# Side-chain replacements in a minibinder against a Parabacteroides heavy metal-binding domain-containing protein

The target was a heavy metal-binding domain-containing protein from Parabacteroides.

Target sequence: MTEANSVNFEYKAIGSVSAKVQSGYEIIGESVRKGMKDDIYGETYDKHKVKYGKYKQAFSDDAINVLCNKAMEIGANGIINIKVTYLPAIRDLKTGIVIEPDAIIVTGMAIRK

Starting minibinder sequence: QDELFKALKNANPGNVNIAIFFIGGKITIEFYSPSKELQKILKSMLKKAKSDKEKLRLAFEIIMLIEKIKKEKEKQ

Predicted starting complex, target first:
Amino acid sequence: MTEANSVNFEYKAIGSVSAKVQSGYEIIGESVRKGMKDDIYGETYDKHKVKYGKYKQAFSDDAINVLCNKAMEIGANGIINIKVTYLPAIRDLKTGIVIEPDAIIVTGMAIRK
Amino acid sequence: QDELFKALKNANPGNVNIAIFFIGGKITIEFYSPSKELQKILKSMLKKAKSDKEKLRLAFEIIMLIEKIKKEKEKQ
């Protein structure tokens, strides 16, 4: 009952819930070209090609919606002590290439009131 | 947004808590703050949200702004 005492109503704590939403490029197409031949060794291989769209920033309301759904799945009718954590992108120091896109994590305590 | 930002800077953002309820098939957002100015602003903003999706988006935006201001205070 300790951290939950920041509110002024009685409730039953059910458990912690969390959700993560990560940014990234939208995939708008994917193809496989079979039977390509290596110019050097004459080996055959399949070429996978992914077409990327625009970079999509993680949206916060998706993370909150997932959080609410997870809370409902465990029998909650509310969430308190909601906290948001932003995870910055991880970049290669030499190249500046994004290794892992930024993400949003939301957490809270699922309750039944 | 500028009113909310100023109100949060004047208040102690660590004393603000936001709860989400889904009782009776309705989403309700509650906040707890000792600042009457902040309560008035937040209540006005929440009244403008008409759908459950808009309420959740607004709740997240408020929480994110609170965390931003907490981070700014830690750097000072």

All structures and binding outcomes described here were computed predictions, and none was measured experimentally.

Trial 1. With I to E at position 23, the modelled interface became neither stronger nor weaker than that of the template, the best design so far and here the starting sequence. In a binder loop, I23 had rested against target N77, whereas the glutamate found no lasting partner. Binder Y32 gained contact with target N8. The isoleucine appeared dispensable, but the template was kept.

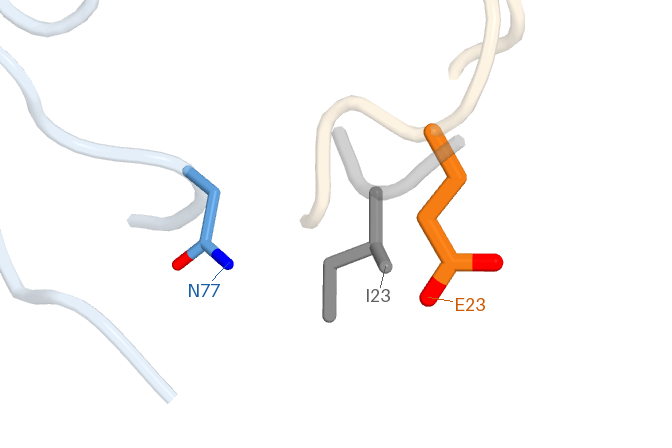
I to E at position 23 beside target N77, with the old side chain in gray, the new one in orange and target residues in blue. In every panel, a dashed line is a polar contact in that particular model; a bond that most other predictions lack is treated as absent in the text.

Trial 2. The outcome of F to L at position 21 with F to A at position 60 was a predicted gain in binding. On the binder's first strand, F21 had lain against target F9 and K113, which leucine only grazed. On the third helix, F60 had touched target S60, I64, V84 and I104, while alanine reached only S60. Meanwhile, binder A19 and Y32 met target F9 and N8, respectively, and binder K53 formed a salt bridge with target D62. Removing bulk may have let the binder settle differently, although neither replacement could be credited alone. This variant became the template.

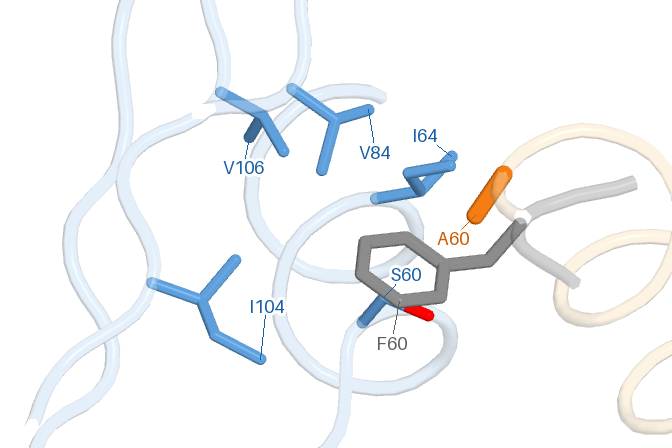
F to A at position 60, with target S60, I64, V84, I104 and V106.

Trial 3. The calculations indicated that K to T at position 53, L to N at 56, R to P at 57 and A to I at 60 together strongly disfavored complex formation. In the template, these third-helix residues had contacted target S60, D61, D62, I64 and N65, with K53 pairing with both aspartates. The variant could not be placed reliably on the target. Losing two positive charges near an acidic patch and putting proline in a helix were plausible causes, and the template stood.

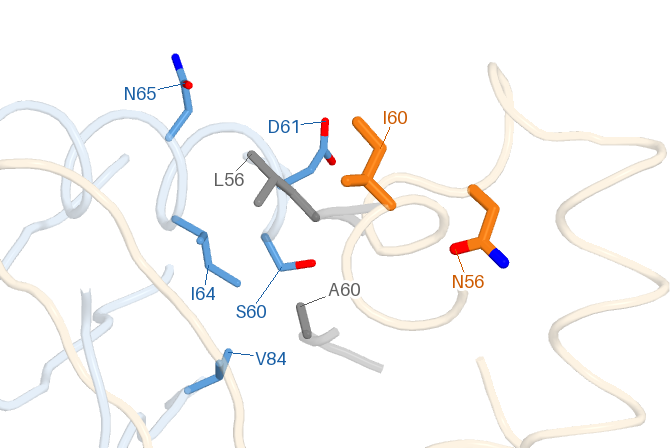
L to N at position 56 and A to I at 60, overlaid on the template's pose, with target S60, D61, I64, N65 and V84.

Trial 4. Predicted affinity for the variant with L to K at position 21, K to D at 53, R to P at 57 and M to L at 64 fell sharply. Binder K21 lay against target F9 but brought its positive charge close to target K113. Binder D53 lost the salt bridges to target D61 and D62, P57 scarcely reached target D61, and L64 loosened the contact with target V84. Charge mismatch and helix distortion may have outweighed new hydrogen bonds from binder N17 to target N81. The variant was discarded.

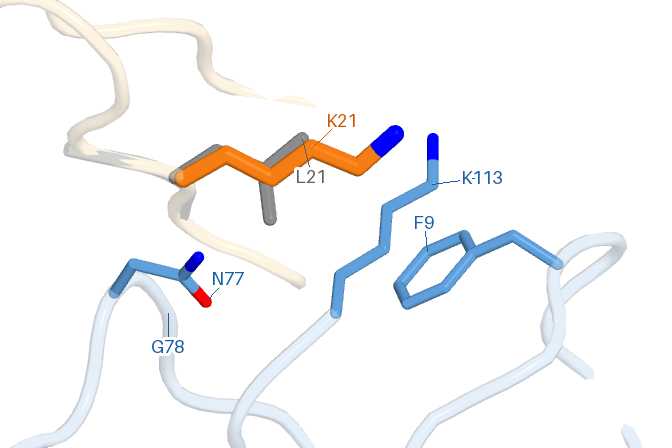
L to K at position 21, with target F9, N77, G78 and K113.

Trial 5. Between the template and the variant with K to E at position 70, neither was the better predicted binder. This third-helix position made no persistent target contact with either side chain, which probably explained why reversing its charge mattered so little. The template was unchanged.

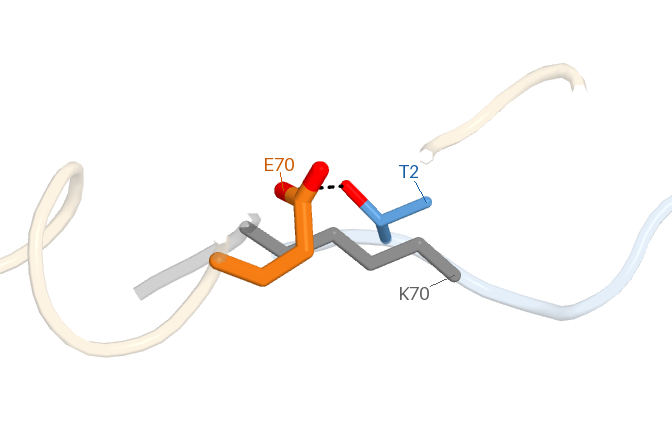
K to E at position 70, with target T2.

Trial 6. L to R at position 56 with A to E at 60 seemed to diminish predicted affinity. Arginine kept the leucine's contacts with target I64 and N65, but not with D61. Glutamate hydrogen-bonded to the backbone of target D61, yet placed its negative charge near that residue's own. Binder K53 and R57 also lost contacts with the acidic patch, suggesting an electrostatic cost. Neither replacement was retained.

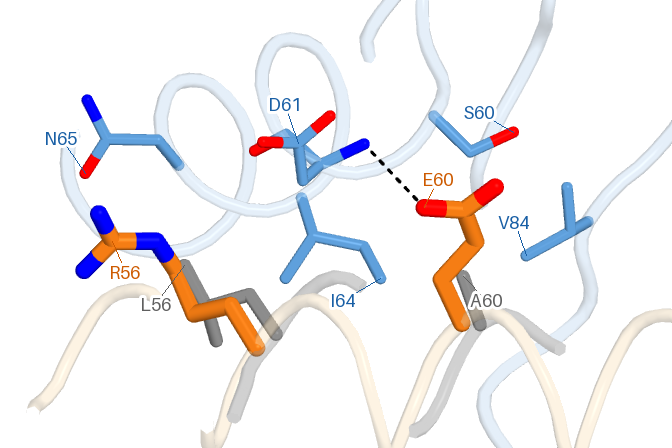
L to R at position 56 and A to E at 60, with target S60, D61, I64, N65 and V84.

Trial 7. Under L to H at position 21, the modelled interface became weaker. Leucine had brushed target F9, N77, G78 and K113, whereas histidine packed against F9 alone. Firmer contact with that ring was evidently insufficient, and the more polar imidazole may have suited the site less well. Leucine was kept.

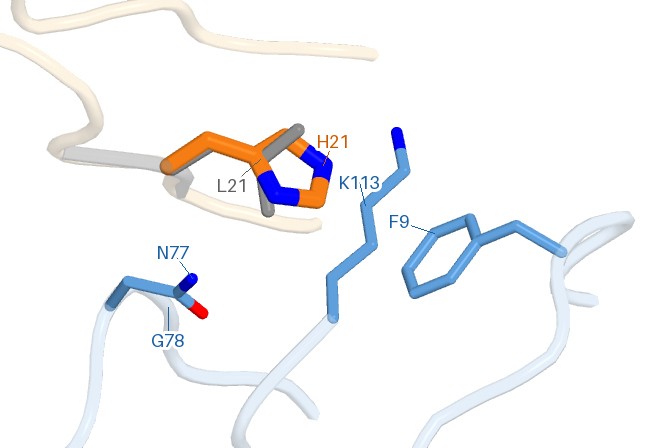
L to H at position 21, with target F9, N77, G78 and K113.

Trial 8. The outcome of I to S at position 23 with L to H at 56 was a predicted loss of binding. Serine gave up the isoleucine's contacts with target N77 and K113, while histidine still touched target D61, I64 and N65. Since position 23 had tolerated a polar residue in trial 1, a poorer match between histidine and the nonpolar target I64 was a possible cause, though not an isolated one. The template was retained.

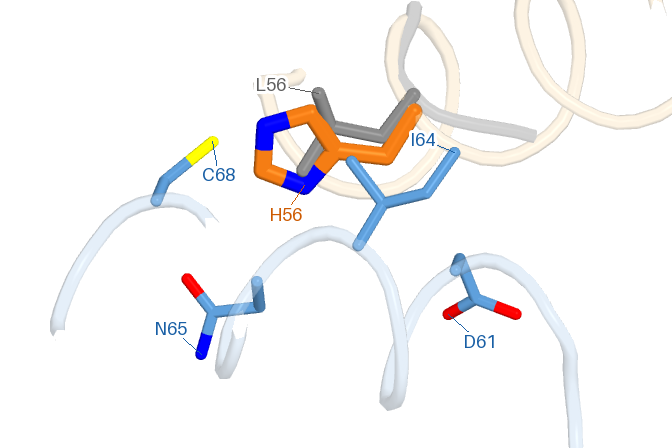
L to H at position 56, with target D61, I64, N65 and C68.

Trial 9. According to the calculations, I to M at position 20 with I to V at 63 disfavored complex formation. On the first strand, methionine preserved the backbone hydrogen bond to target I79 and the packing against I82, and also reached I64 and C68. On the third helix, valine kept target V84 but exchanged I82 for K83. Binder N17 again hydrogen-bonded to target N81. These contacts did not explain the loss, and the variant was set aside.

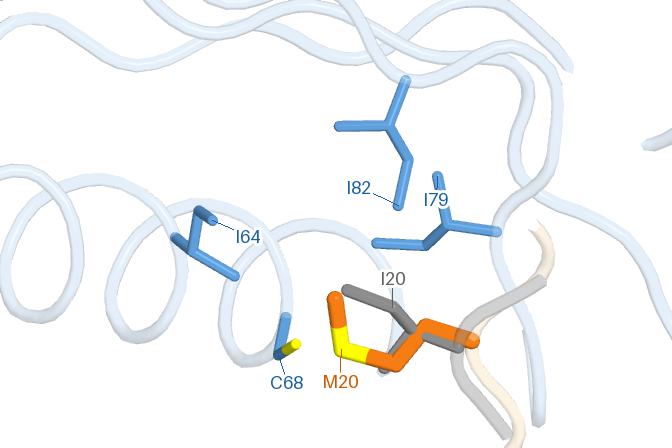
I to M at position 20, with target I64, C68, I79 and I82.

Trial 10. Predicted affinity for the variant with M to E at position 64 stayed about the same. Methionine had packed against target V84, whereas glutamate lay against target Y86 and hydrogen-bonded to it and to S60. Polar bonds apparently compensated for the lost hydrophobic contact. The template did not change.

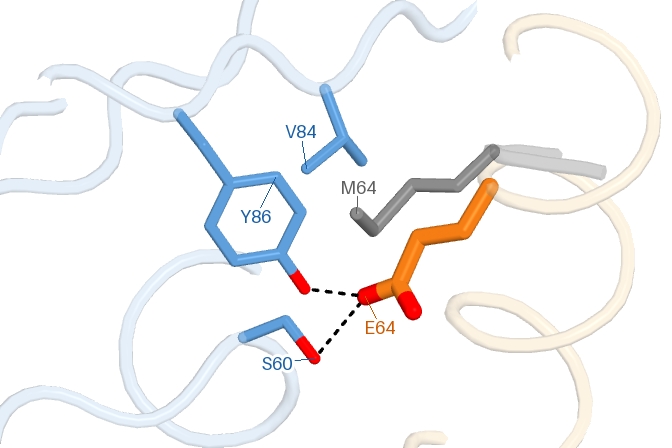
M to E at position 64, with target S60, V84 and Y86.

Trial 11. Of the template and the variant with L to G at position 56, the better predicted binder was the template. Leucine had covered target D61, I64 and N65, while glycine hardly reached the first two. Binder I20 gained contact with target I64, apparently too little to offset the missing side chain and glycine's low helix propensity. Leucine remained.

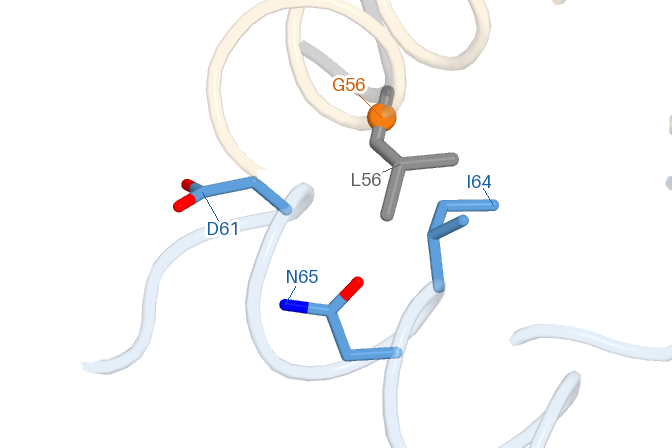
L to G at position 56, with target D61, I64 and N65.

Trial 12. I to W at position 20 with E to L at 30 seemed to diminish predicted affinity severely. Binder I20 had paired with the backbone of target I79 and packed against I82, while E30, on the second strand, had only skimmed target F9. No reliable bound arrangement emerged for the variant. Tryptophan may have been too large to fit beside the paired strands, although its effect was not separated from the leucine's. Both were rejected.

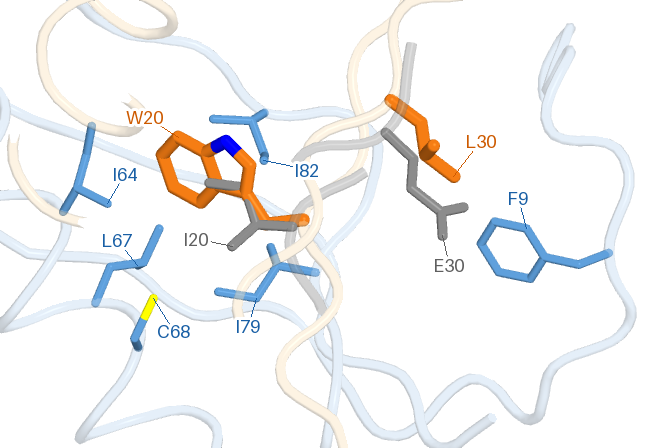
I to W at position 20 and E to L at 30, with target F9, I64, L67, C68, I79 and I82.

Trial 13. Under F to L at position 22, the modelled interface was about as strong as before. This loop phenylalanine had touched target C68, A71, M72, N77, G78 and I79. Leucine retained C68, M72 and N77, along with the backbone hydrogen bond to N77, so a smaller nonpolar group appeared sufficient. The template kept phenylalanine.

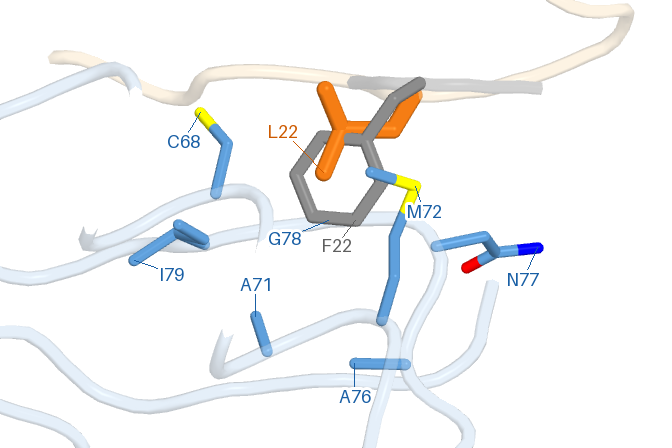
F to L at position 22, with target C68, A71, M72, A76, N77, G78 and I79.

Trial 14. The outcome of I to T at position 20, F to Y at 22, L to N at 56 and A to Q at 60 was a large predicted loss of binding. The original residues had contacted target I82, the pocket around C68 and M72, and the helix bearing S60 and I64. The variant's position on the target was left uncertain. Every replacement added a polar group, and burying several at once was probably costly. The template stood.

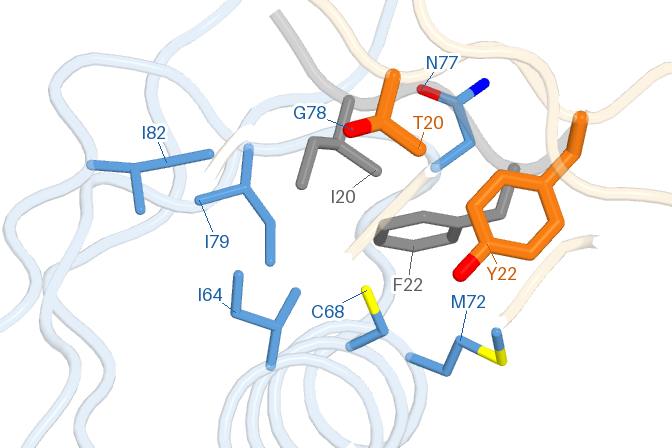
F to Y at position 22 and I to T at 20, overlaid on the template's pose, with target I64, C68, M72, N77, G78, I79 and I82.

Trial 15. The calculations indicated that L to P at position 21 disfavored complex formation. Proline kept faint contact with target N77 and G78 but lost the leucine's reach to F9 and K113, and binder A19 also left target F9. Its constrained backbone may have distorted the strand between the two residues bonded to target I79 and N77. The replacement was dropped.

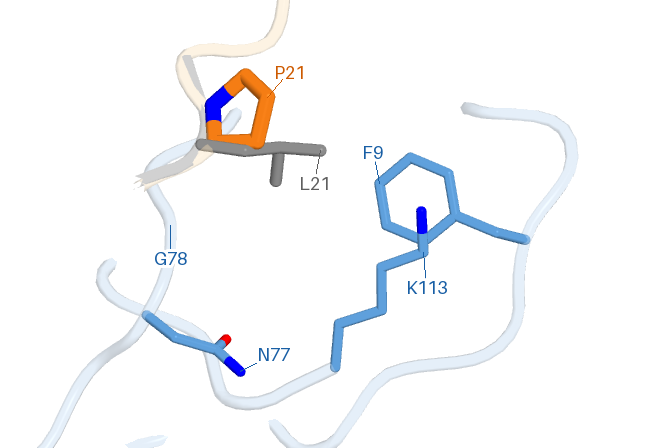
L to P at position 21, with target F9, N77, G78 and K113.

Trial 16. Predicted affinity for the variant with I to A at position 63 went up. Isoleucine had touched target I82 and V84, and alanine kept only V84. Contacts elsewhere with target F9, D61 and A71 were lost, while binder N17 gained hydrogen bonds to target N81. Those bonds had also appeared in the weaker variants of trials 4 and 9, so they could not account for the gain alone. A smaller side chain may have eased the fit against the target's strand. The variant became the template.

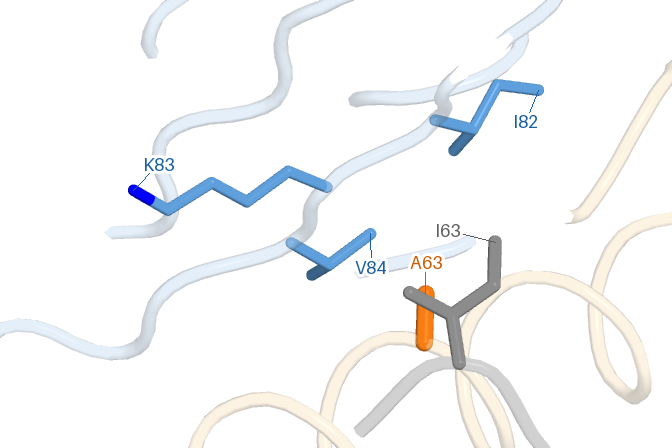
I to A at position 63, with target I82, K83 and V84.

Trial 17. Of the template and the variant with A to V at position 19, I to E at 23, M to E at 64 and K to E at 70, the better predicted binder was the variant. Valine packed against target F9 and I80, where alanine had only brushed I79 and I80. Binder E23 kept the contact with target N77 and formed a salt bridge with K113, E64 traded target V84 for a hydrogen bond to S60, and E70 still had no steady partner. Binder E67 gained a hydrogen bond to the backbone of target Y86, while binder L56 left target I64. Each new glutamate had been neutral alone on an earlier template, so the gain could have come from valine, the combination or the changed background. All four were carried forward.

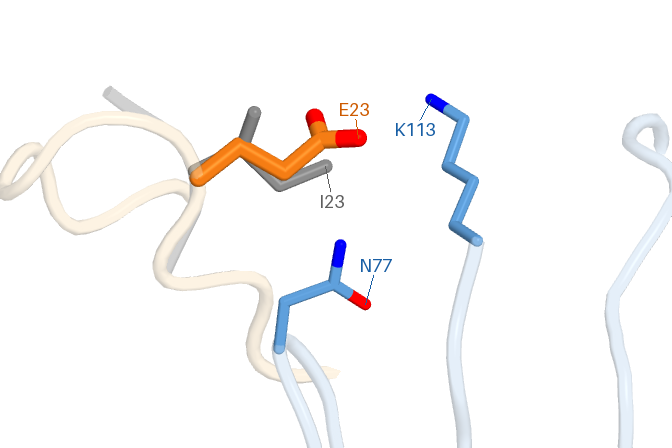
I to E at position 23, with target N77 and K113.

Trial 18. F to Y at position 22, E to K at 64, E to M at 67 and K to M at 71 together seemed to reduce predicted affinity greatly. Tyrosine kept target C68 and N77 but lost M72, A76, G78 and I79, perhaps because its hydroxyl was poorly accommodated. Binder K64 lost the hydrogen bond to target S60. Near the end of the third helix, both methionines touched target Y86, but their side chains could not reproduce the hydrogen bonds to its backbone. The template was kept.

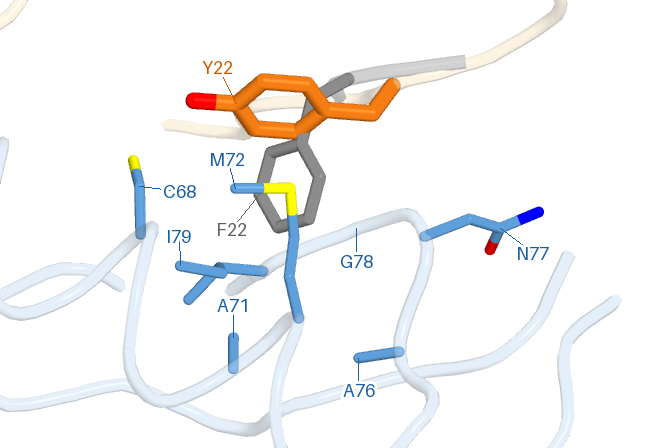
F to Y at position 22, with target C68, A71, M72, A76, N77, G78 and I79.

Trial 19. Under Q to D at position 39, the modelled interface neither strengthened nor weakened. Neither residue at this second-helix position engaged the target consistently, so the added charge probably had little to act on. Glutamine was retained.

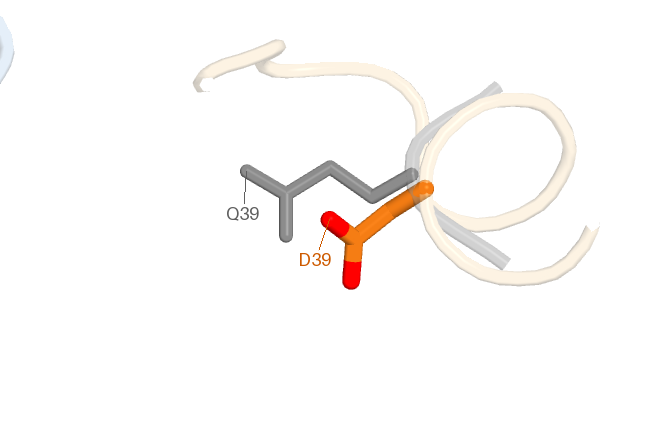
Q to D at position 39, with no target residue near enough to be drawn.

The best design was that of trial 17, which also carried the replacements from trials 2 and 16. It had a confidently modelled interface and was predicted to bind far better than the starting design.

Final minibinder sequence: QDELFKALKNANPGNVNIVILFEGGKITIEFYSPSKELQKILKSMLKKAKSDKEKLRLAAEIAELIEKIEKEKEKQ

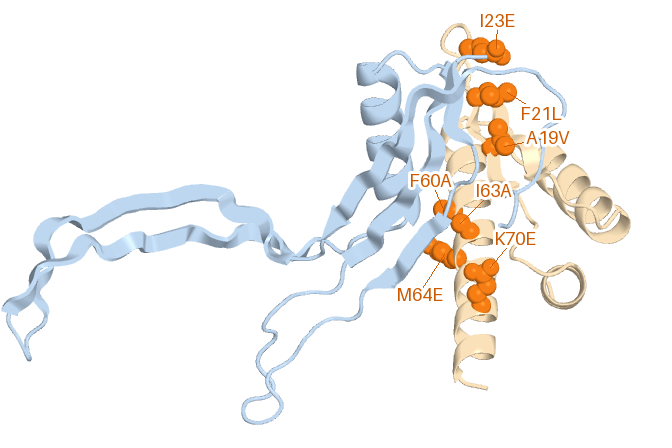
The final complex, with the target in pale blue, the binder in pale orange and side chains that differ from the start as orange spheres.

Overall, the predictions favored a binder whose first strand and adjoining loop paired, through I18, I20 and F22, with the target backbone from N77 to I82, supported by binder N17 at target N81. The preferred side chains there were nonpolar: valine at 19 and leucine at 21 against target F9, isoleucine at 20 against target C68 and I82, and phenylalanine or leucine at 22 against target C68 and M72. Binder Y32 also covered target F9.

Along the third helix, the predictions favored alanine at 63 and, in combination with leucine at 21, alanine at 60. Leucine at 56 was never bettered, although its packing receded in the final complex. Polar partners surrounded this core, with binder R57 at target D61, E23 at target K113, E64 at target S60, and E67 and K71 at the backbone of target Y86. Positions 39 and 70 tolerated changes of charge.

The predictions disfavored histidine or proline at 21 and glycine at 56. Less certainly, because they were tried only in combinations, they argued against tryptophan or threonine at 20, tyrosine at 22, polar residues at 56, proline at 57, and like charges near target D61 or K113.